Researcher: A phenylalanine on a loop between helices marks this site on a PROP1-like PPR domain-containing protein from Phaseoleae.

The target sequence is: MQVGVALDIVEKMCEAGFTLSTEVLQYILQICEESYEYVLVHQIYSIICHYHLELNGEICRCLVHFFVRMKDFEGAFRMIADLEDMNFKPTTNMYNAIMAGYFREKNISGVLRVLKKMRGANVKPDSQTFSYLIRNCEKEEDIMKVA

The starting minibinder, which receives the mutations, is: MDEELERRFEELLRDLRDPEKAARVFRRLLREARERGRGAFDRLIEKIVVKLIVLVVYGVDPELVREFVDVIIEAR

Predicted starting complex, target first:
């Protein structure tokens, strides 16, 4: 309910020079997810980038998930590009989260875009990645293969 | 040792009827943590921040929590 106030407090501490741990960031993200406050992803990411807060794989996966729940796919890709610029290797789980979002939107070109990005970044698909591709292909065959 | 300081903070949270008294008790707690070393202070701060976030999220008066944050910044 007051998650935005919690973020204001976090920002105030960062301004004062405190370095906040990944534990604090993970807890804030957990609260946002439980309260469905995905829109706060923009404020959270802004704080992380401005104050150079430490990231880990779980935090990055959560942030991507939030961008996707907001249907802000361009924001999710922008975040991945930012991570690559910081020499943080994007993970298969991050790409899978974007792919899952495109799949829910029935956006096949988006799914293929994610695959192209994964290949270009030399990030290997896993069994979850393939499950989205297989289910997507089966739907296309049912609809598109009338030809 | 770190658990003692954390317990004292939790006890403080159970008796917040007088915010100014709570702030004084909190300042003393942080001073004692600093006297035990920078490591003890930093570890206590991490535990406290999580608890303050929980308090704000679940409806505790934000101004009380902001007061505690001001004390933390001051004690740094």
């Amino acid at each position: 309910m007051q998650v935005g106030v919690a973020l204001d407090i976090v920002e105030k501490m960062c301004e004062a020079g405190f370095t906040l741990s990944t534990e604090v960031l993970q807890y804030i993200l957990q609260i946002c997810e439980e309260s469905y406050e995905y829109v706060l992803v923009h404020q959270i990411y802004s704080i992380i980038c401005h104050y150079h807060l430490e990231l880990n794989g779980e935090i990055c996966r959560c942030l991507v998930h939030f961008f996707v729940r907001m249907k802000d796919f361009e924001g999710a890709f922008r975040m991945i590009a930012d991570l690559e610029d910081m020499n943080f290797k994007p993970t298969t789980n991050m790409y899978n989260a974007i792919m899952a979002g495109y799949f829910r939107e029935k956006n096949i070109s988006g799914v293929l875009r994610v695959l192209k990005k994964m290949r270009g970044a030399n990030v290997k698909p896993d069994s979850q990645t393939f499950s989205y591709l297989i289910r997507n292909c089966e739907k296309e065959e049912d609809i598109m293969k009338v030809a | 040792m770190d658990e003692e300081l954390e317990r004292r903070f939790e006890e403080l949270l159970r008796d917040l009827r007088d915010p100014e008294k709570a702030a004084r008790v909190f300042r003393r707690l942080l001073r004692e943590a600093r006297e035990r070393g920078r490591g003890a202070f930093d570890r206590l701060i991490e535990k406290i921040v999580v608890k303050l976030i929980v308090l704000v999220v679940y409806g505790v008066d934000p101004e009380l929590v902001r007061e505690f944050v001001d004390v933390i910044i001051e004690a740094r």

Modeller: That is target F18, and binder helices 3 and 4 lie against it and the neighbouring helices. Every structure and binding verdict here is computed, not measured. Each round begins from the current lead, and only improvements are carried forward.

Researcher: The starting design is the current lead. Its E46 sits near like-charged target E23, and I72 rests against target F18. Is E46D/I72R enhancing, neutral or detrimental for affinity?

Modeller: Strongly detrimental, by prediction. No reliable pose emerges. A charge beside the target's aromatic ring may be costly, but neither mutation is isolated.

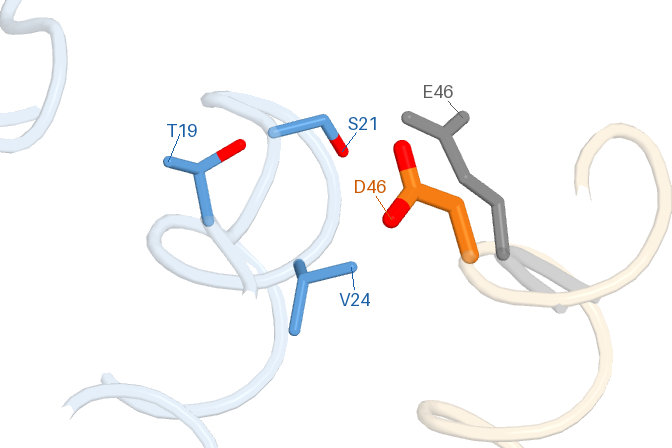
E46D beside target T19, S21 and V24, with the old side chain gray, the new one orange and target residues blue. Throughout, dashed lines are the polar contacts of just the one model drawn; the text goes by what most predictions agree on, which may be fewer bonds.

Researcher: V60 grazes target Q2, while I72 meets target F18. Which way does V60I/I72S shift affinity?

Modeller: Sharply downward, in the model, with no dependable pose. Both rounds make position 72 polar, suggesting it needs a hydrophobic side chain.

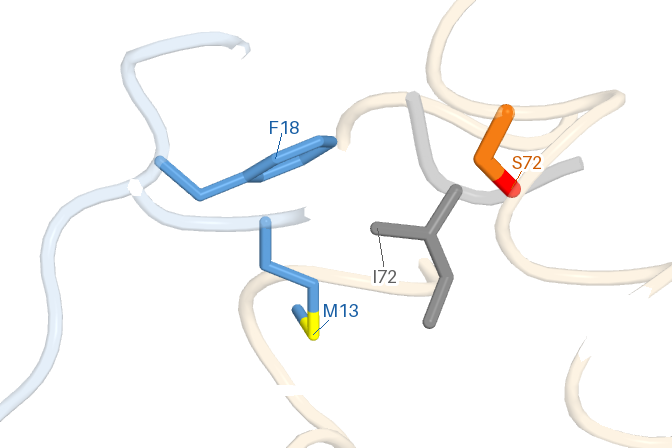
I72S beside target M13 and F18.

Researcher: V54 touches target Y27, and I73 lies against target K12 and A16. Is V54I/I73M neutral for binding?

Modeller: No, it's predicted to be detrimental. The placement is uncertain; extra bulk at 54 or a more flexible chain at 73 might fit poorly.

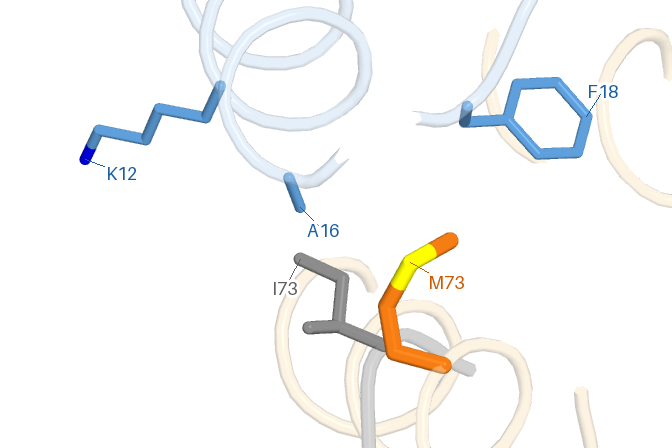
I73M beside target K12, A16 and F18.

Researcher: V57 contacts target I31, and D70 forms a salt bridge with target K12. Would V57A/D70R be a stronger or weaker candidate?

Modeller: Neither; predicted binding is about equivalent, so the lead stays. A57 still reaches target I31 and adds a backbone hydrogen bond with target Q2. R70 loses the bridge, which new contacts may offset.

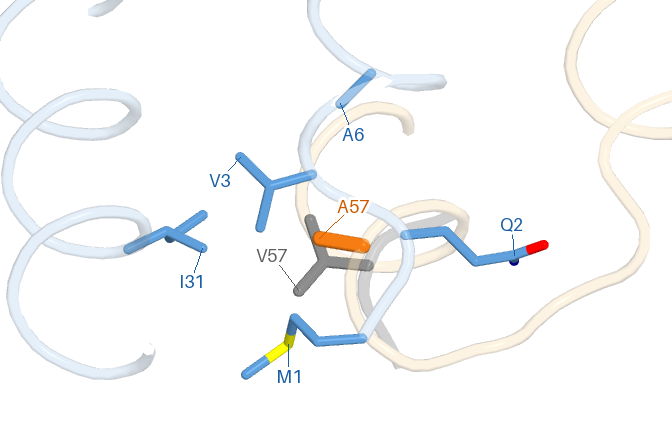
V57A among target M1, Q2, V3, A6 and I31.

Researcher: V49 meets target M13, and V69 brushes target I9, K12 and M13. How does V49A/V69L affect the thermodynamic favourability of binding?

Modeller: It is predicted to go down, with no trustworthy pose. Shrinking one side chain while enlarging the other may spoil the fit around target M13.

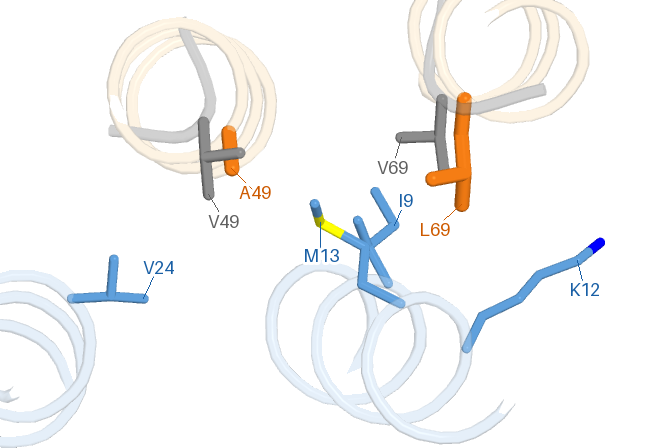
V49A/V69L near target I9, K12, M13 and V24.

Researcher: V57 touches target I31. R76 hydrogen-bonds to the backbone of target A16 and G17 and lies along target G17 and F18. Could V57H/R76F cost some grip?

Modeller: Yes, the predicted grip loosens greatly, leaving the pose unresolved. Phenylalanine's side chain cannot supply those hydrogen bonds, and histidine may suit the hydrophobic contact poorly.

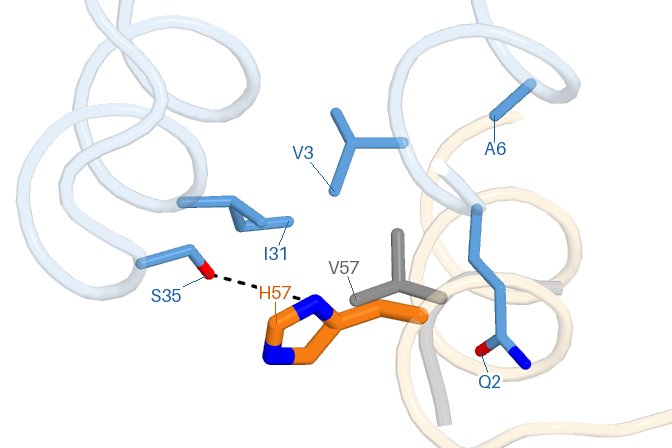
V57H near target Q2, V3, A6 and I31.

Researcher: I53 nestles against target Y27 and I28, and R76 holds the target's F18 loop. How would you classify I53Q/R76S?

Modeller: Highly detrimental to predicted affinity, without a credible pose. Glutamine probably brings polarity into a greasy patch, while serine may fall short of the loop.

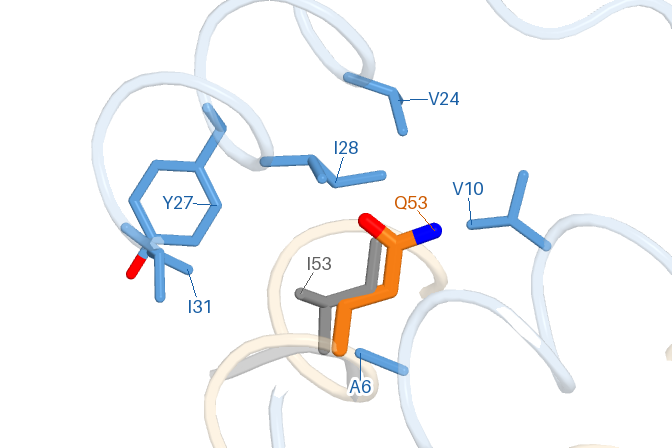
I53Q, overlaid on the lead's pose, near target V24, Y27, I28 and I31.

Researcher: F26, on binder helix 2, has no lasting target contact, and V49 meets target M13. In which direction does F26L/V49L move affinity?

Modeller: Neither; predicted affinity is about unchanged, and the lead stays. L26 remains uninvolved and L49 keeps the contact with target M13, so leucine appears to fit there.

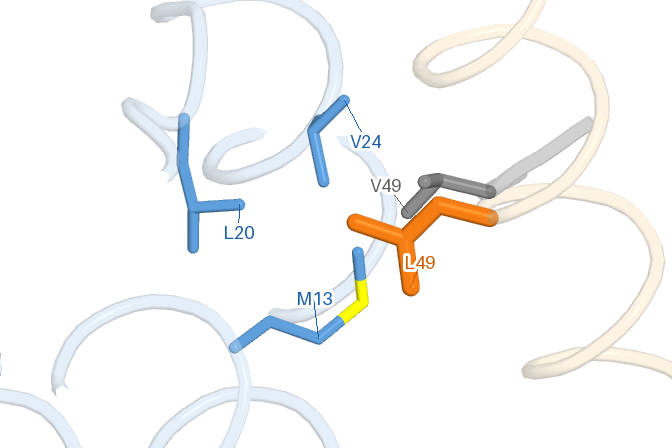
V49L beside target M13, L20 and V24.

Researcher: V69 skims target I9, K12 and M13, and R76 lies along target G17 and F18. Is V69K/R76V a neutral change?

Modeller: No, it's predicted to be very detrimental, and the binder has no clear placement. Burying lysine and losing arginine's reach are both plausible causes.

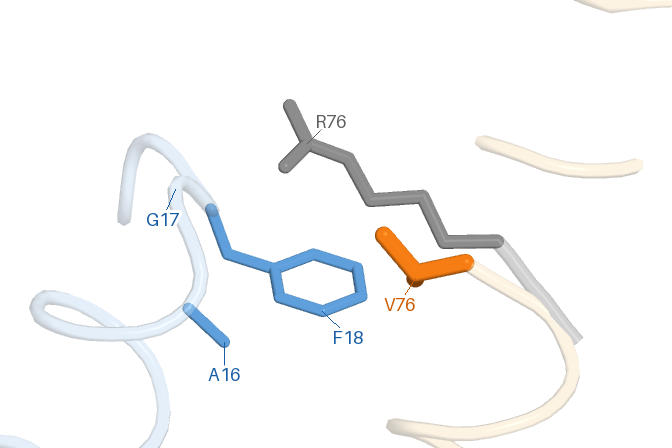
R76V, overlaid on the lead's pose, beside target A16, G17 and F18.

Researcher: D70 pairs with target K12, and I73 covers target K12 and A16. Is D70G/I73A a stronger or weaker candidate?

Modeller: Weaker, the prediction suggests, with an uncertain pose. Glycine may destabilise the helix, and alanine offers less packing surface.

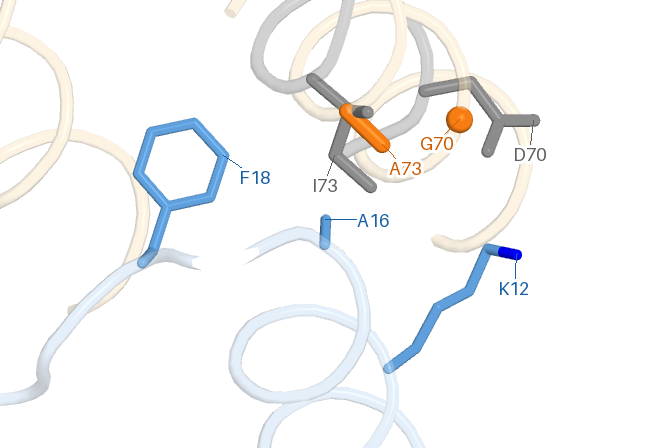
D70G/I73A near target K12, A16 and F18.

Researcher: V49 contacts target M13, and V54 contacts target Y27. What does V49L/V54G do to the favourability of binding?

Modeller: It goes up in the model, making this the current lead. L49 lightly touches target I9, M13, L20 and V24, and G54 grazes target Y27. Binder V50, V69 and I72 gain packing against target Y27, I9 and M13 respectively. Perhaps the pair lets the helices settle differently.

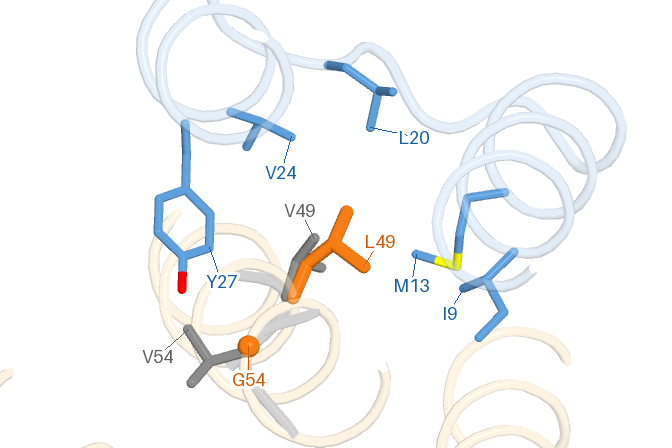
V49L/V54G among target I9, M13, L20, V24 and Y27.

Researcher: G59 brushes target Q2, and R76 hydrogen-bonds to target G17 while touching target F18. Could G59A/R76W cost some grip?

Modeller: Yes, the modelled grip loosens severely, with no reliable pose. Alanine may strain the binder's turn, or tryptophan may crowd the target loop.

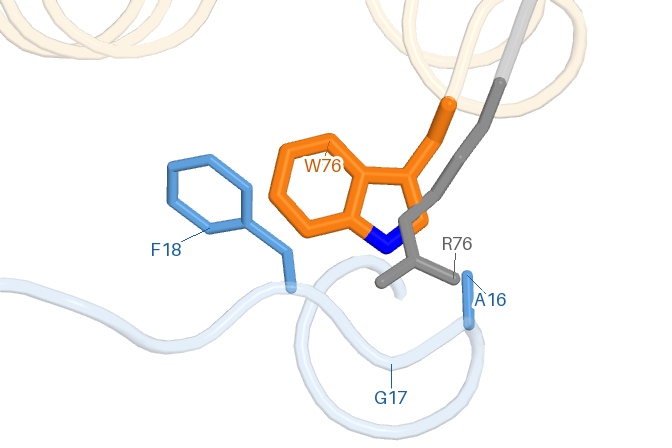
R76W beside target A16, G17 and F18.

Researcher: E46 hydrogen-bonds to target S21 near target E23. Y58 touches target M1 and hydrogen-bonds to target E34. Is E46L/Y58N enhancing, neutral or detrimental?

Modeller: Neutral by prediction, so it is not kept. N58 disengages, but L46 meets target L20 and binder R66 forms a salt bridge with target D8, possibly balancing the losses.

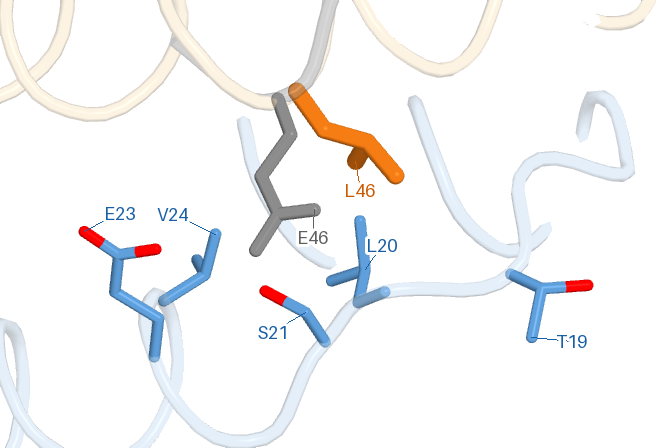
E46L near target L20, S21 and E23.

Researcher: I48 has no steady partner on the target, while V57 touches target M1, V3 and I31. Which way does I48V/V57A shift affinity?

Modeller: Neither way appreciably, in the model; the lead stands. A57 retains target V3 and I31 and again bonds to the backbone of target Q2, perhaps compensating for its smaller size.

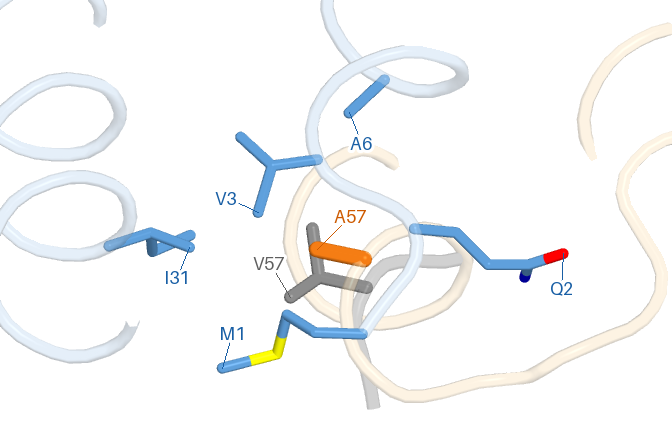
V57A among target M1, Q2, V3 and I31.

Researcher: V50 leans on target Y27, and K51 makes no lasting contact. Is V50I/K51R neutral as far as binding goes?

Modeller: No, it's predicted to be beneficial, and it becomes the current lead. I50 spans target E23, V24 and Y27, while R51 stays uninvolved. Broader packing is a plausible reason, though the mutations are not separated.

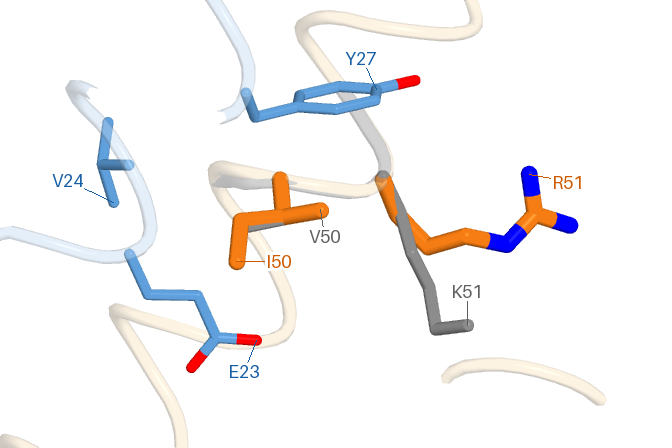
V50I/K51R with target E23, V24 and Y27.

Researcher: L49 now rests on target M13 and V24, and I73 on target K12 and A16. Would L49N/I73V be a stronger or weaker candidate?

Modeller: Far weaker, as computed, with no dependable pose. Asparagine likely suits that hydrophobic patch poorly, and valine may leave a gap.

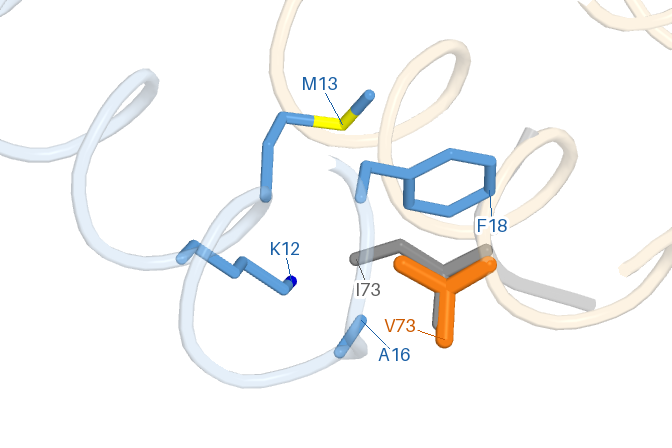
I73V near target K12, M13, A16 and F18.

Researcher: Y58 now only grazes target Y27, I31 and E34, and I73 still covers target K12 and A16. How does Y58R/I73Y affect the favourability of binding?

Modeller: It is predicted to fall steeply. R58 has no steady contact, and Y73 keeps only target A16. Binder hydrogen bonds to target Q2 and A16 vanish, as does I72's contact with target M13. The ring may wedge helix 4 away.

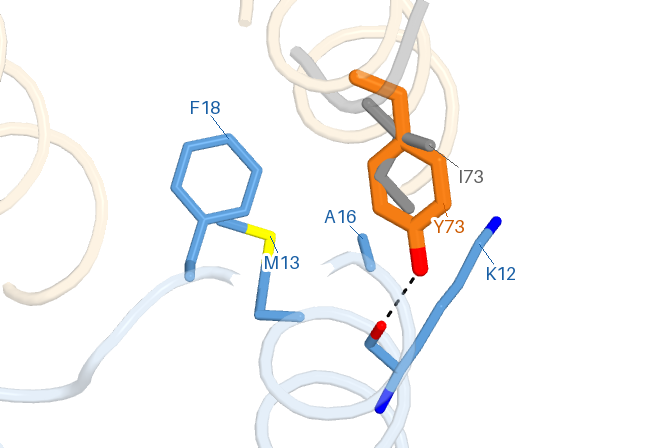
I73Y near target K12, M13, A16 and F18.

Researcher: Y58 has those same light contacts, and R76 hydrogen-bonds to target A16 and G17. Could Y58R/R76K cost some grip?

Modeller: No, the predicted grip tightens, and this becomes the current lead. R58 has no steady contact, K76 lies along target A16, G17 and F18 without the hydrogen bonds, and binder P62 regains target V5. A long, flexible chain may matter more at 76 than those bonds. Since Y58R appears in both rounds, I73Y likely explains the previous loss.

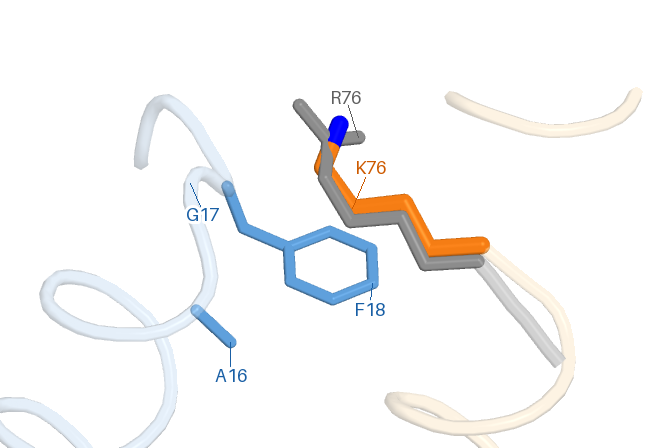
R76K beside target A16, G17 and F18.

Researcher: F41 skims target F18, and P62 sits against target V5. How would you classify F41I/P62K?

Modeller: Very detrimental to predicted affinity. I41 loses contact and binder V65 leaves target I9, yet K62 keeps target V5 and hydrogen-bonds to target Q2. The contacts don't explain so large a drop.

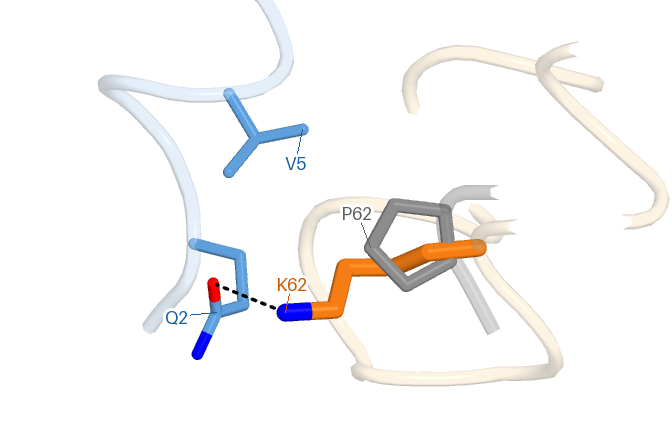
P62K beside target Q2 and V5.

Researcher: Which design is best overall?

Modeller: The one carrying V49L/V50I/K51R/V54G/Y58R/R76K, with a confidently modelled interface and far better predicted binding than the start. Its sequence is: MDEELERRFEELLRDLRDPEKAARVFRRLLREARERGRGAFDRLIEKILIRLIGLVVRGVDPELVREFVDVIIEAK

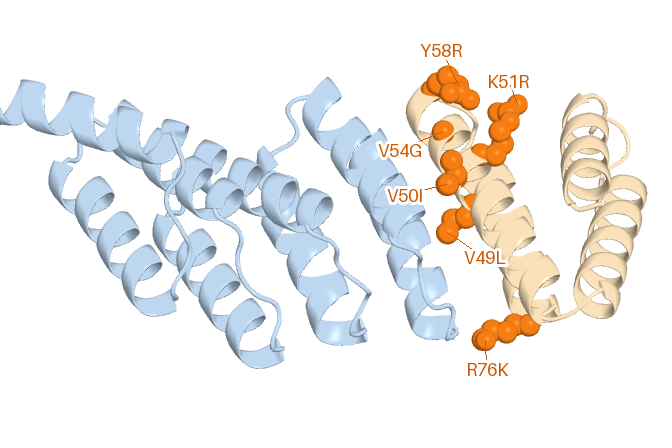
The final complex, with the target pale blue, the binder pale orange and side chains differing from the start as orange spheres.

Researcher: What does this target want from a binder?

Modeller: The predictions favour a closely fitted hydrophobic face on two helices. On helix 3, I45 meets target F18, L49 covers target M13 and V24, and I50 and I53 flank target Y27, with glycine accepted at 54. On helix 4, P62, V65 and V69 meet target V5, I9 and M13 respectively. I72 covers target M13 and F18, and I73 covers target K12 and A16. Position 76 suits lysine or arginine along the target loop, while binder positions 46, 57, 58 and 70 tolerate some changes.

Although the mutations come in pairs, the predictions argue against polar residues at 49, 53, 69 and 72, replacing isoleucine at 73, and short or aromatic side chains at 76.